Our target was subunit B of the Na(+)-translocating NADH-quinone reductase from Gammaproteobacteria, or possibly one domain of it.

Here is the target's sequence: MPISLTHLKMQLKVEKVVFHSLDLSLYQVSAVVGGQELLVTDDDGKPLRDHSLHGLQKHFKAVRAESHVLRQQSAYDEMVGHNHSAADNTMEIPIAINPMV

The site combined a short helical stretch, neighboring loops and several strands. Facing it was a helical minibinder of 94 residues.

The binder began with this sequence: SNGLSPAERLAEDQRILRAHIRRANQVIIFVVIALAAGKDLEKGLKLAQQTARQLTRAVRKYGSDPELRKIGKINVKNLKELIEEAKEKIAAQQ

The two are predicted to dock like this:
Amino acid sequence: MPISLTHLKMQLKVEKVVFHSLDLSLYQVSAVVGGQELLVTDDDGKPLRDHSLHGLQKHFKAVRAESHVLRQQSAYDEMVGHNHSAADNTMEIPIAINPMV
Amino acid sequence: SNGLSPAERLAEDQRILRAHIRRANQVIIFVVIALAAGKDLEKGLKLAQQTARQLTRAVRKYGSDPELRKIGKINVKNLKELIEEAKEKIAAQQ
Repeated sequence: MPISLTHLKMQLKVEKVVFHSLDLSLYQVSAVVGGQELLVTDDDGKPLRDHSLHGLQKHFKAVRAESHVLRQQSAYDEMVGHNHSAADNTMEIPIAINPMV
Repeated sequence: SNGLSPAERLAEDQRILRAHIRRANQVIIFVVIALAAGKDLEKGLKLAQQTARQLTRAVRKYGSDPELRKIGKINVKNLKELIEEAKEKIAAQQ
């Protein structure tokens, strides 16, 4: 369920912005709004992706979010068959917005 | 080794560059976390400087594939930006 970055900036409150690490330093973003996690897109509906984590974060400085987090899933868990609860093994790590401006 | 075909050497070079890019991404994540926490900044700075030099050399040596070369150069730029931000935050903590 997607939301454009333009519409995300219009939200009065965003619970968090979640950065997902894909392979080869590619990142994509979701946001939690009203308890619902939505994939963030550009105005054409394409997932917002970038190879620069802190550069991607800068796009969200106008978003009224309480936190930015990096969410990681371990390939190790898949290899050893770890399957009790994904929430128990999901790591959300607070990350800083680059204040270059 | 000497026994690799040109295609096999090219594929090996690309595997090496991908490994350098993945390492650089791990270091970038470490520095971003360090900046958010306000700690381990000197360790992050040293690691980022070393990694930027290593990735720069790897891009030059193994960067025959245009897409991987571009990704490598982006990560070098990202590391250099984070190096400057870490220096500024360390100085501000003095």

On the target, the loops presented L24, S25, H51 and S52, the helix L53, H54 and K58, and the strands Y27, L70 and I93 through A96. The binder's first helix ran from target L24 across to the strands, while its third lay along H51, S52 and H54. Every structure and binding effect I describe came from computation, with no measurement behind it. Each variant was made from the best design so far, which I will call the baseline.

Let us begin with N78S, on the binder's third helix. The asparagine rested against target S52 and hydrogen-bonded to both that residue and the backbone of H51. Predicted affinity increased. The serine only grazed S52, but binder I74 now reached it. Perhaps the helix sat more comfortably against the loop, although the contacts did not clearly explain why giving up hydrogen bonds would help. N78S entered the baseline.

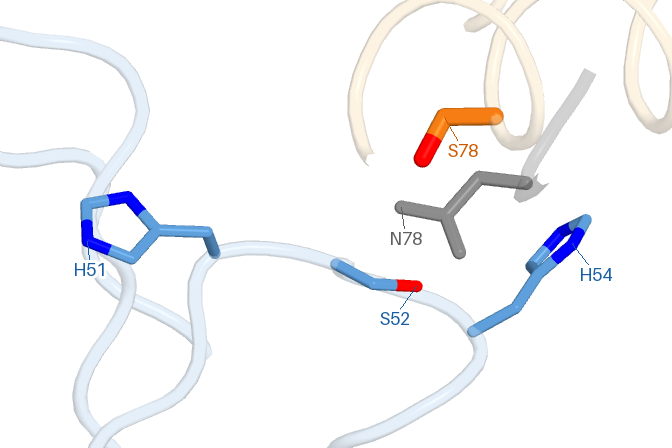
N78S is shown with the old side chain in gray, the new one in orange, and target H51, S52 and H54 in blue. Only one of the repeated predictions is pictured each time, with dashes for its possible hydrogen bonds; the discussion ignores those that don't recur across predictions.

On the first helix, A36W replaced an alanine that lightly brushed target I93 and P94. This variant was predicted to bind more weakly. The tryptophan lay against target P94, I95 and A96 and hydrogen-bonded to the A96 backbone, but the binder shifted and lost contact with target S21 and Q72. Making room for the large ring may have cost more than it returned.

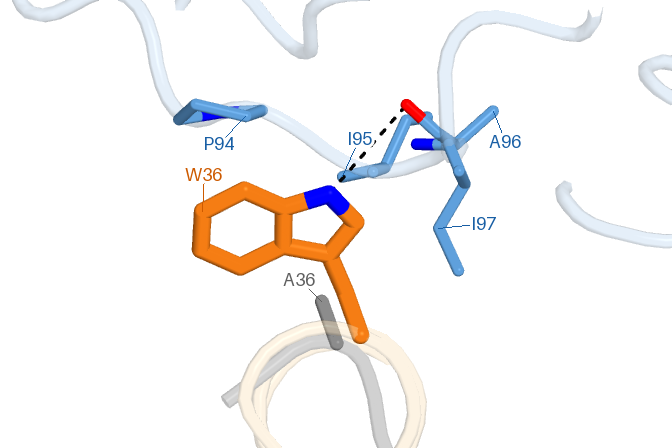
A36W appears beside target P94, I95, A96 and I97, with the old binder laid onto the new pose.

Next came N75M, at a third-helix asparagine that hydrogen-bonded to target S25. The substitution was predicted to be neutral and was not kept. Methionine leaned on S25 without that bond, and the binder moved, gaining contact with target Y27 and I95 while losing its links to D23, S21 and Q72. Those gains and losses plausibly cancelled.

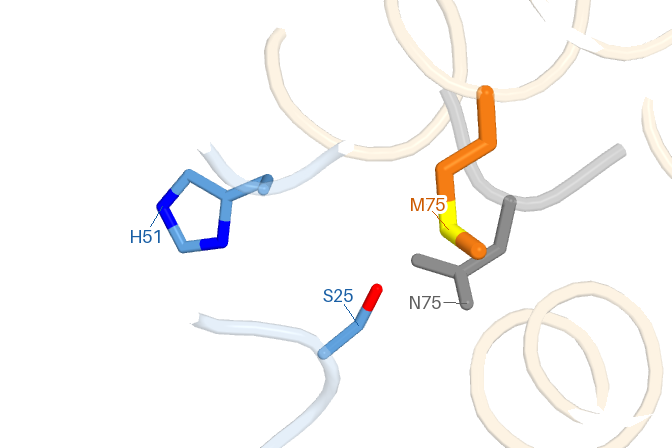
N75M is drawn with target S25 and H51.

A turn away, I71K put lysine in place of an isoleucine that rested on target H51. Predicted affinity decreased sharply, and no reliable bound arrangement emerged. My inference is that a flexible, charged side chain was a poor replacement for a compact nonpolar surface against the histidine ring.

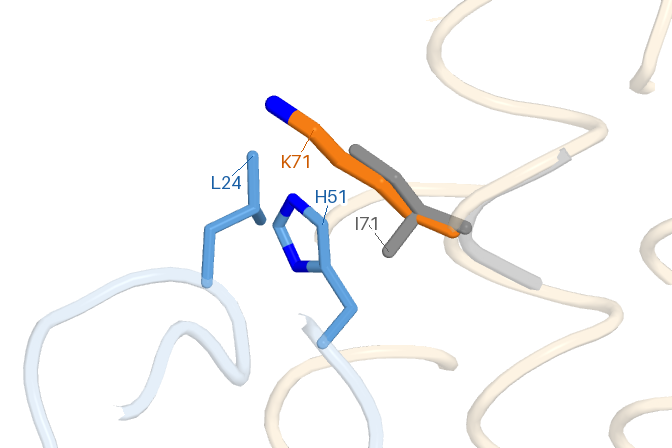
The I71K variant is laid onto the earlier design's pose, near target L24 and H51.

I29V shortened a first-helix isoleucine that, in this baseline, touched target Q72. It was predicted to be strongly deleterious. The binder could no longer be placed with confidence, so there were no contacts to explain why a single carbon mattered so much.

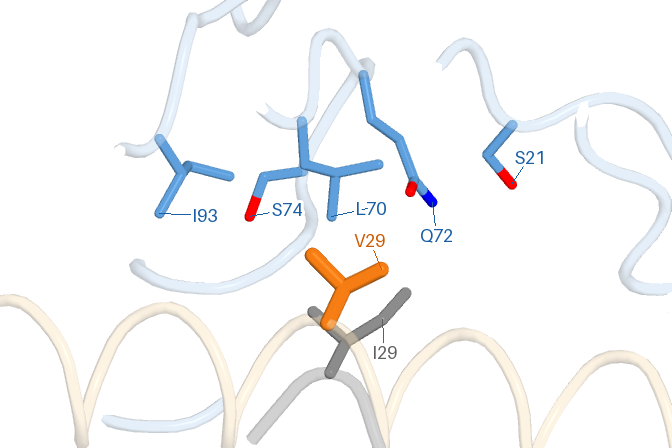
I29V is shown among target S21, L70, Q72, S74 and I93.

Next door, I28M changed an isoleucine that just skimmed target Y27. Predicted affinity stayed about the same, and so I28 remained. The methionine found no lasting partner, and the binder shifted with the same trades seen for N75M. This position seemed to contribute little directly in that baseline.

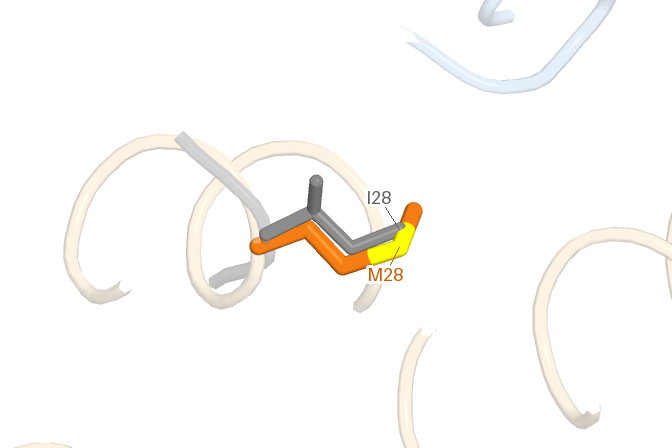
I28M is shown with the old binder laid onto the new pose and no target residue close enough to draw.

L68I and I74L then arrived together on the third helix. L68 had no persistent target contact, whereas I74 lay against target H51 and S52. The pair was predicted to bind far more weakly, with no dependable placement on the target. Both substitutions merely moved a side-chain branch, which suggests that shape mattered, at the interface or within the binder. Neither could be blamed alone.

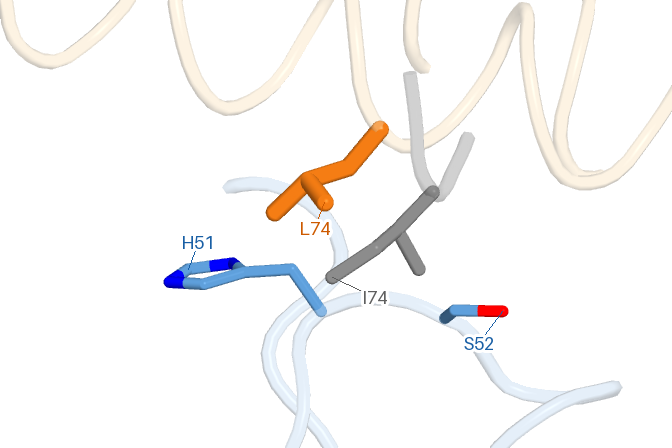
I74L is drawn beside target H51 and S52.

Another third-helix pair was N75Q with E81N. N75 hydrogen-bonded to target S25, while E81 hydrogen-bonded to target H54 and touched V101. The combination was predicted to be harmful. Glutamine preserved the bond to S25, but N81 lost H54 and scarcely reached V101. Shortening and neutralizing the glutamate was a plausible cause, though it was never isolated.

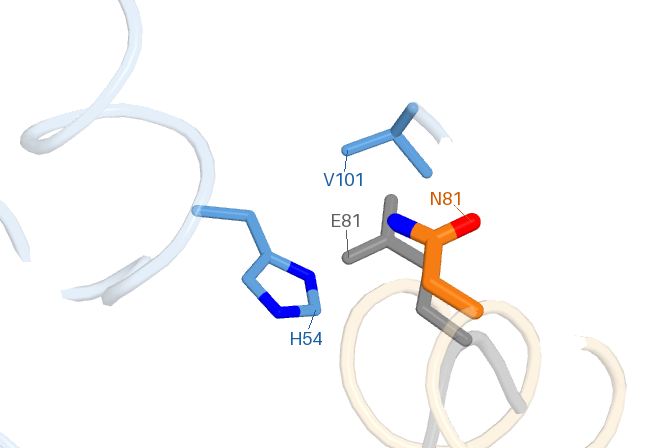
E81N appears with target H54 and V101.

F30Y and I71V involved the first and third helices. F30 made glancing contact with target Y76, and I71, you will recall, sat on target H51. Here predicted affinity decreased. The tyrosine held no stable contact, while the valine still met H51. A smaller side chain may have covered the histidine less well, but the tyrosine could also have contributed.

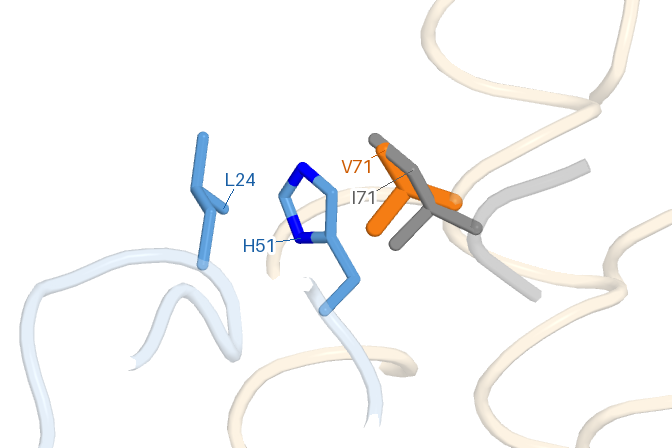
I71V is shown near target L24 and H51.

N25W and F30D both fell on the first helix. N25 hydrogen-bonded to target S21, S25 and Y27, and F30 brushed Y76. This variant was predicted to bind more weakly. Tryptophan kept the bond to S21 and spread over target S21, L22, D23 and S25, but the other bonds disappeared, and binder R22 left target L24. D30 had no consistent partner. The broken polar network may have been responsible, though the two substitutions could not be separated.

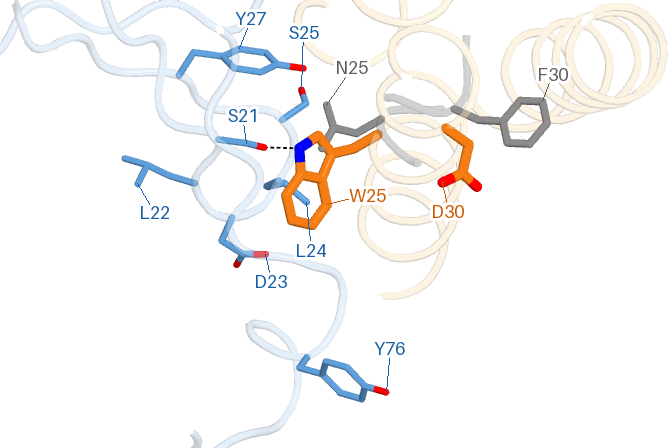
N25W and F30D are drawn with target S21, L22, D23, L24, S25, Y27 and Y76.

With the baseline still carrying only N78S, N75L replaced the asparagine bonded to target S25. It was predicted to be beneficial. Leucine settled against target S52, and in the shifted complex binder S78 hydrogen-bonded to S52 while V32 and A36 met target I95. Links to target D23, S21 and Q72 were lost. Methionine had made a similar trade for no gain, and both it and glutamine had stayed on S25, so leucine's fit against S52 may have made the difference. N75L was carried forward.

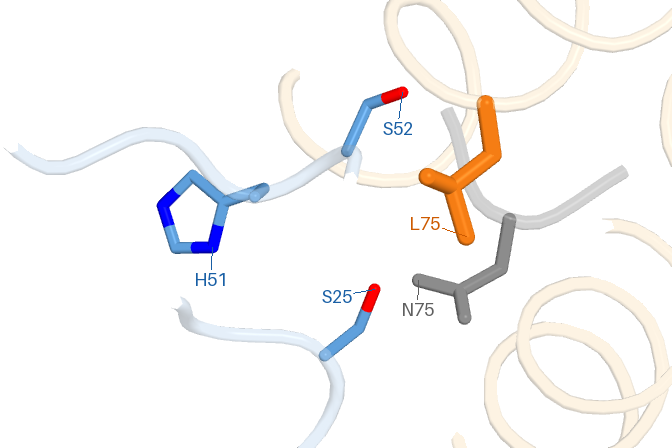
N75L appears alongside target S25, H51 and S52.

In this baseline, binder I29 rested on target L70, and I29D put a charge there. The substitution was predicted to be harmless, though it was not adopted. Aspartate hydrogen-bonded to target Y27 and touched L53, while target H54 gained contact with binder V32 and lost its bond to E85. The new bond may have compensated for lost nonpolar contact in a way valine could not, although valine was tried on an earlier baseline.

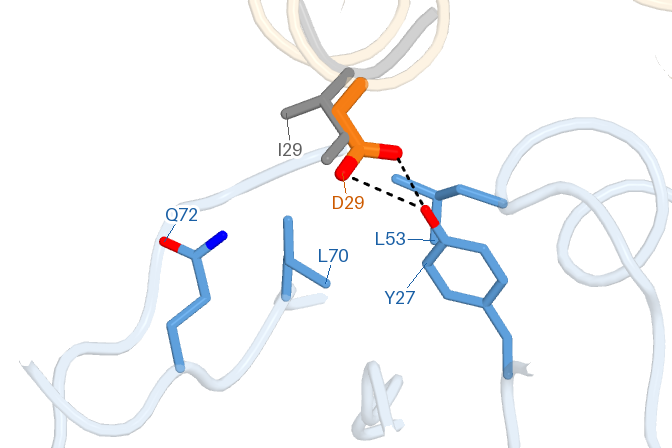
I29D is shown with target Y27, L53, L70 and Q72.

G44L took us to the second helix, at a glycine with no regular target contact. Predicted affinity decreased steeply. Leucine did not engage the target either, and binder I74 replaced L75 against target S52. That small exchange hardly explained the result; the added bulk may have disturbed the binder's own fold.

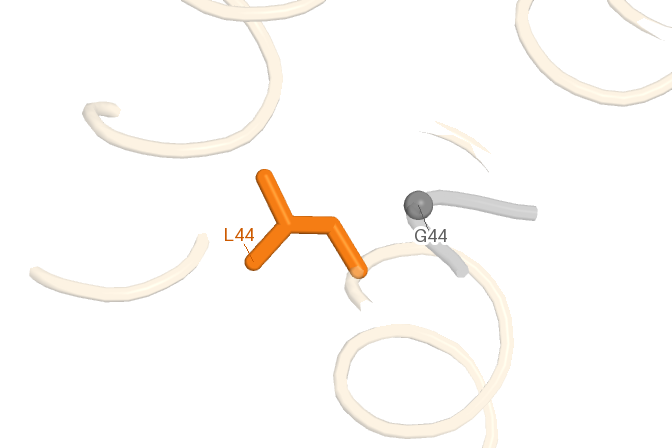
G44L is shown with no target residue near enough to draw.

S64T changed a binder loop serine that also lacked a lasting target partner. It was predicted to be neutral, and serine stayed. Threonine likewise remained off the interface, where there was presumably room for its extra methyl group.

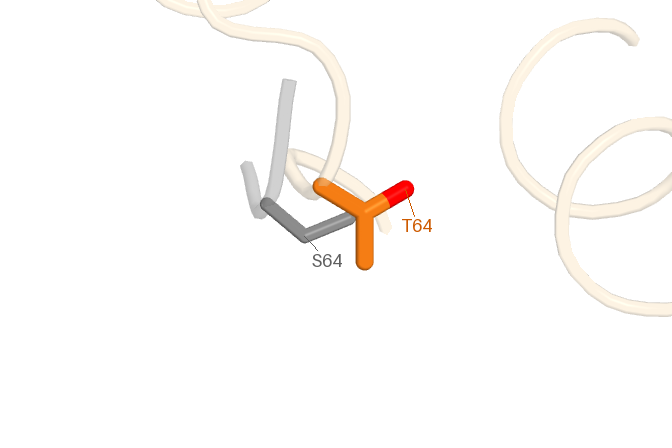
S64T appears without target residues, as none lay close enough.

Back on the third helix, E85S replaced a glutamate that hydrogen-bonded to target H54. This was predicted to be very harmful. Serine only grazed target P99 and M100, and although binder A36 gained contact with target A96, binder K77 came close to target K58. Losing the bond while bringing positive charges together might account for the drop. Yet I29D had lost the same bond without penalty, so that loss alone was an incomplete explanation.

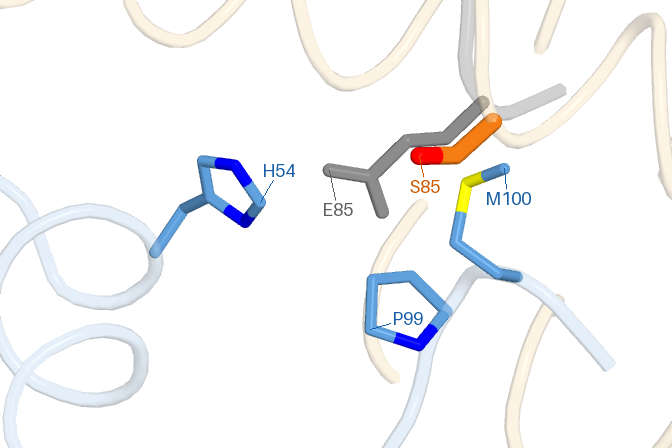
E85S is drawn with target H54, P99 and M100.

I29D then returned together with S78D. In the baseline, I29 touched target L70 and S78 hydrogen-bonded to target S52. The variant was predicted to bind more tightly. D29 hydrogen-bonded to target Y27 and lay against it and L53, while D78 kept the S52 bond and also reached H54. Binder I28, V32 and L75 gained contact with target S52, H54 and H51, respectively, as binder N25, I74 and E85 gave up some contacts. Since I29D alone had been neutral, the gain probably depended on S78D, by itself or in cooperation with D29. A carboxylate may suit the neighboring serine and histidine better than a neutral side chain does. Both substitutions joined the baseline.

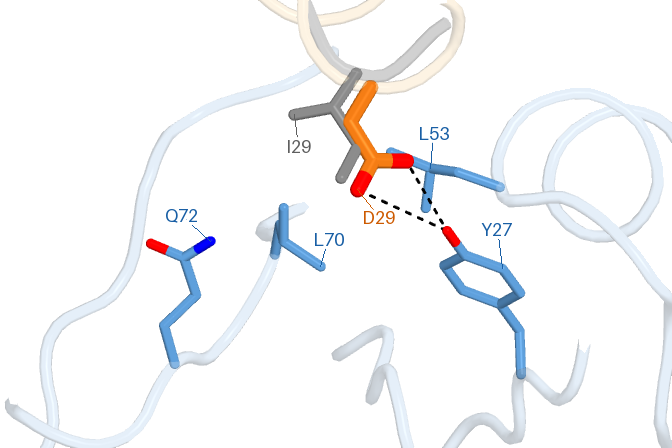
I29D is seen here beside target Y27, L53, L70 and Q72.

A36K and L82R introduced positive charges on the first and third helices. A36 nestled against target I95 and A96, and L82 against target H54. Predicted affinity decreased greatly, and no trustworthy complex emerged. Long, charged side chains probably fitted these close contacts poorly, but either substitution could have dominated.

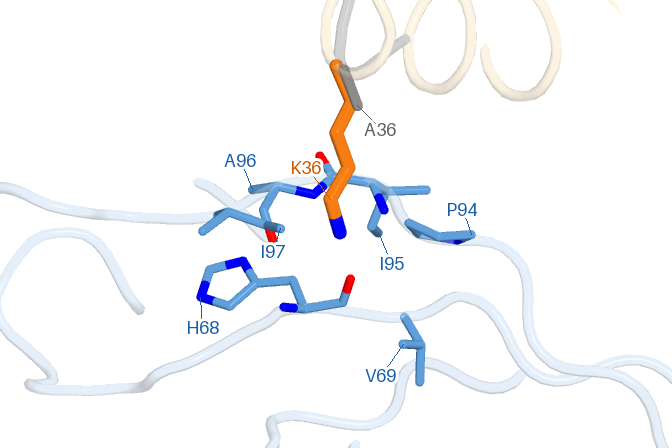
A36K is shown near target H68, V69, P94, I95, A96 and I97, with the variant laid onto the earlier design's pose.

Q50K, on the second helix, came with V76A, on the third. Neither original residue consistently touched the target. Predicted affinity was essentially unchanged, and the pair was not kept. The new side chains stayed off the interface too, which was probably why they mattered little.

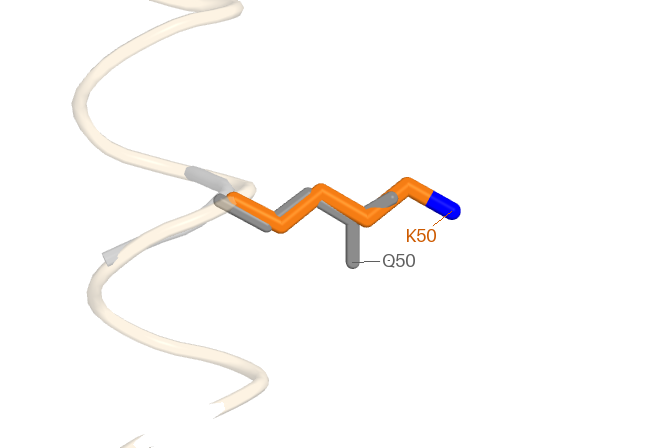
Q50K is shown with no target residue within drawing distance.

The best design overall therefore carried I29D, N75L and N78D, the last reached by way of serine. It was predicted to bind far more tightly than the starting design, with a confidently modelled interface.

This was its sequence: SNGLSPAERLAEDQRILRAHIRRANQVIDFVVIALAAGKDLEKGLKLAQQTARQLTRAVRKYGSDPELRKIGKILVKDLKELIEEAKEKIAAQQ

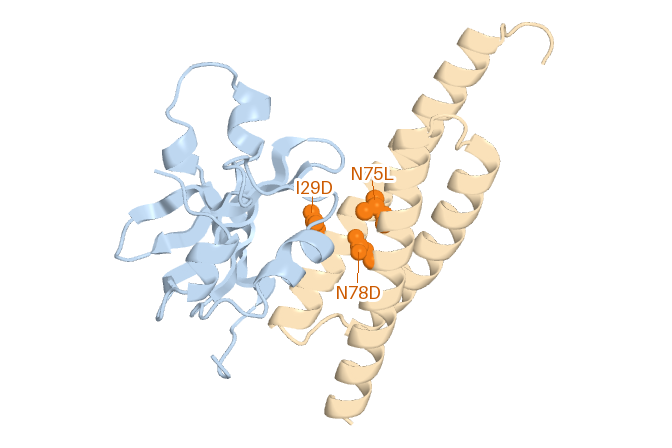
The whole final complex is shown with the target in pale blue, the binder in pale orange, and side chains that differ from the start as orange spheres.

So what did this target want? Along the binder's first helix, the predictions favored R18, I21 and R22 around target L24, then short hydrogen-bonding side chains, N25 and D29, facing target S25 and Y27. Beyond them, nonpolar V32, I33 and a small A36 covered target L53 and the strand from I93 to A96. Several of these positions were never varied, so their support came from modelled contacts alone.

Along the third helix, the predictions favored branched nonpolar residues at 71 and 75 against the target's H51 and S52 loop, and aspartate at 78, in company with D29, between target S52 and H54. Binder L82 also met H54, while E81 hydrogen-bonded to it and formed a salt bridge with target K58.

The predictions argued against bulk at binder positions 36 and 44, lysine at 71, valine at 29 and serine at 85. With less certainty, because the substitutions came in pairs, they also disfavored tryptophan at 25, asparagine at 81 and positive charges at 36 and 82. Overall, they favored compact nonpolar side chains on the strand and loop, with acidic groups placed where the target offered hydrogen bonds.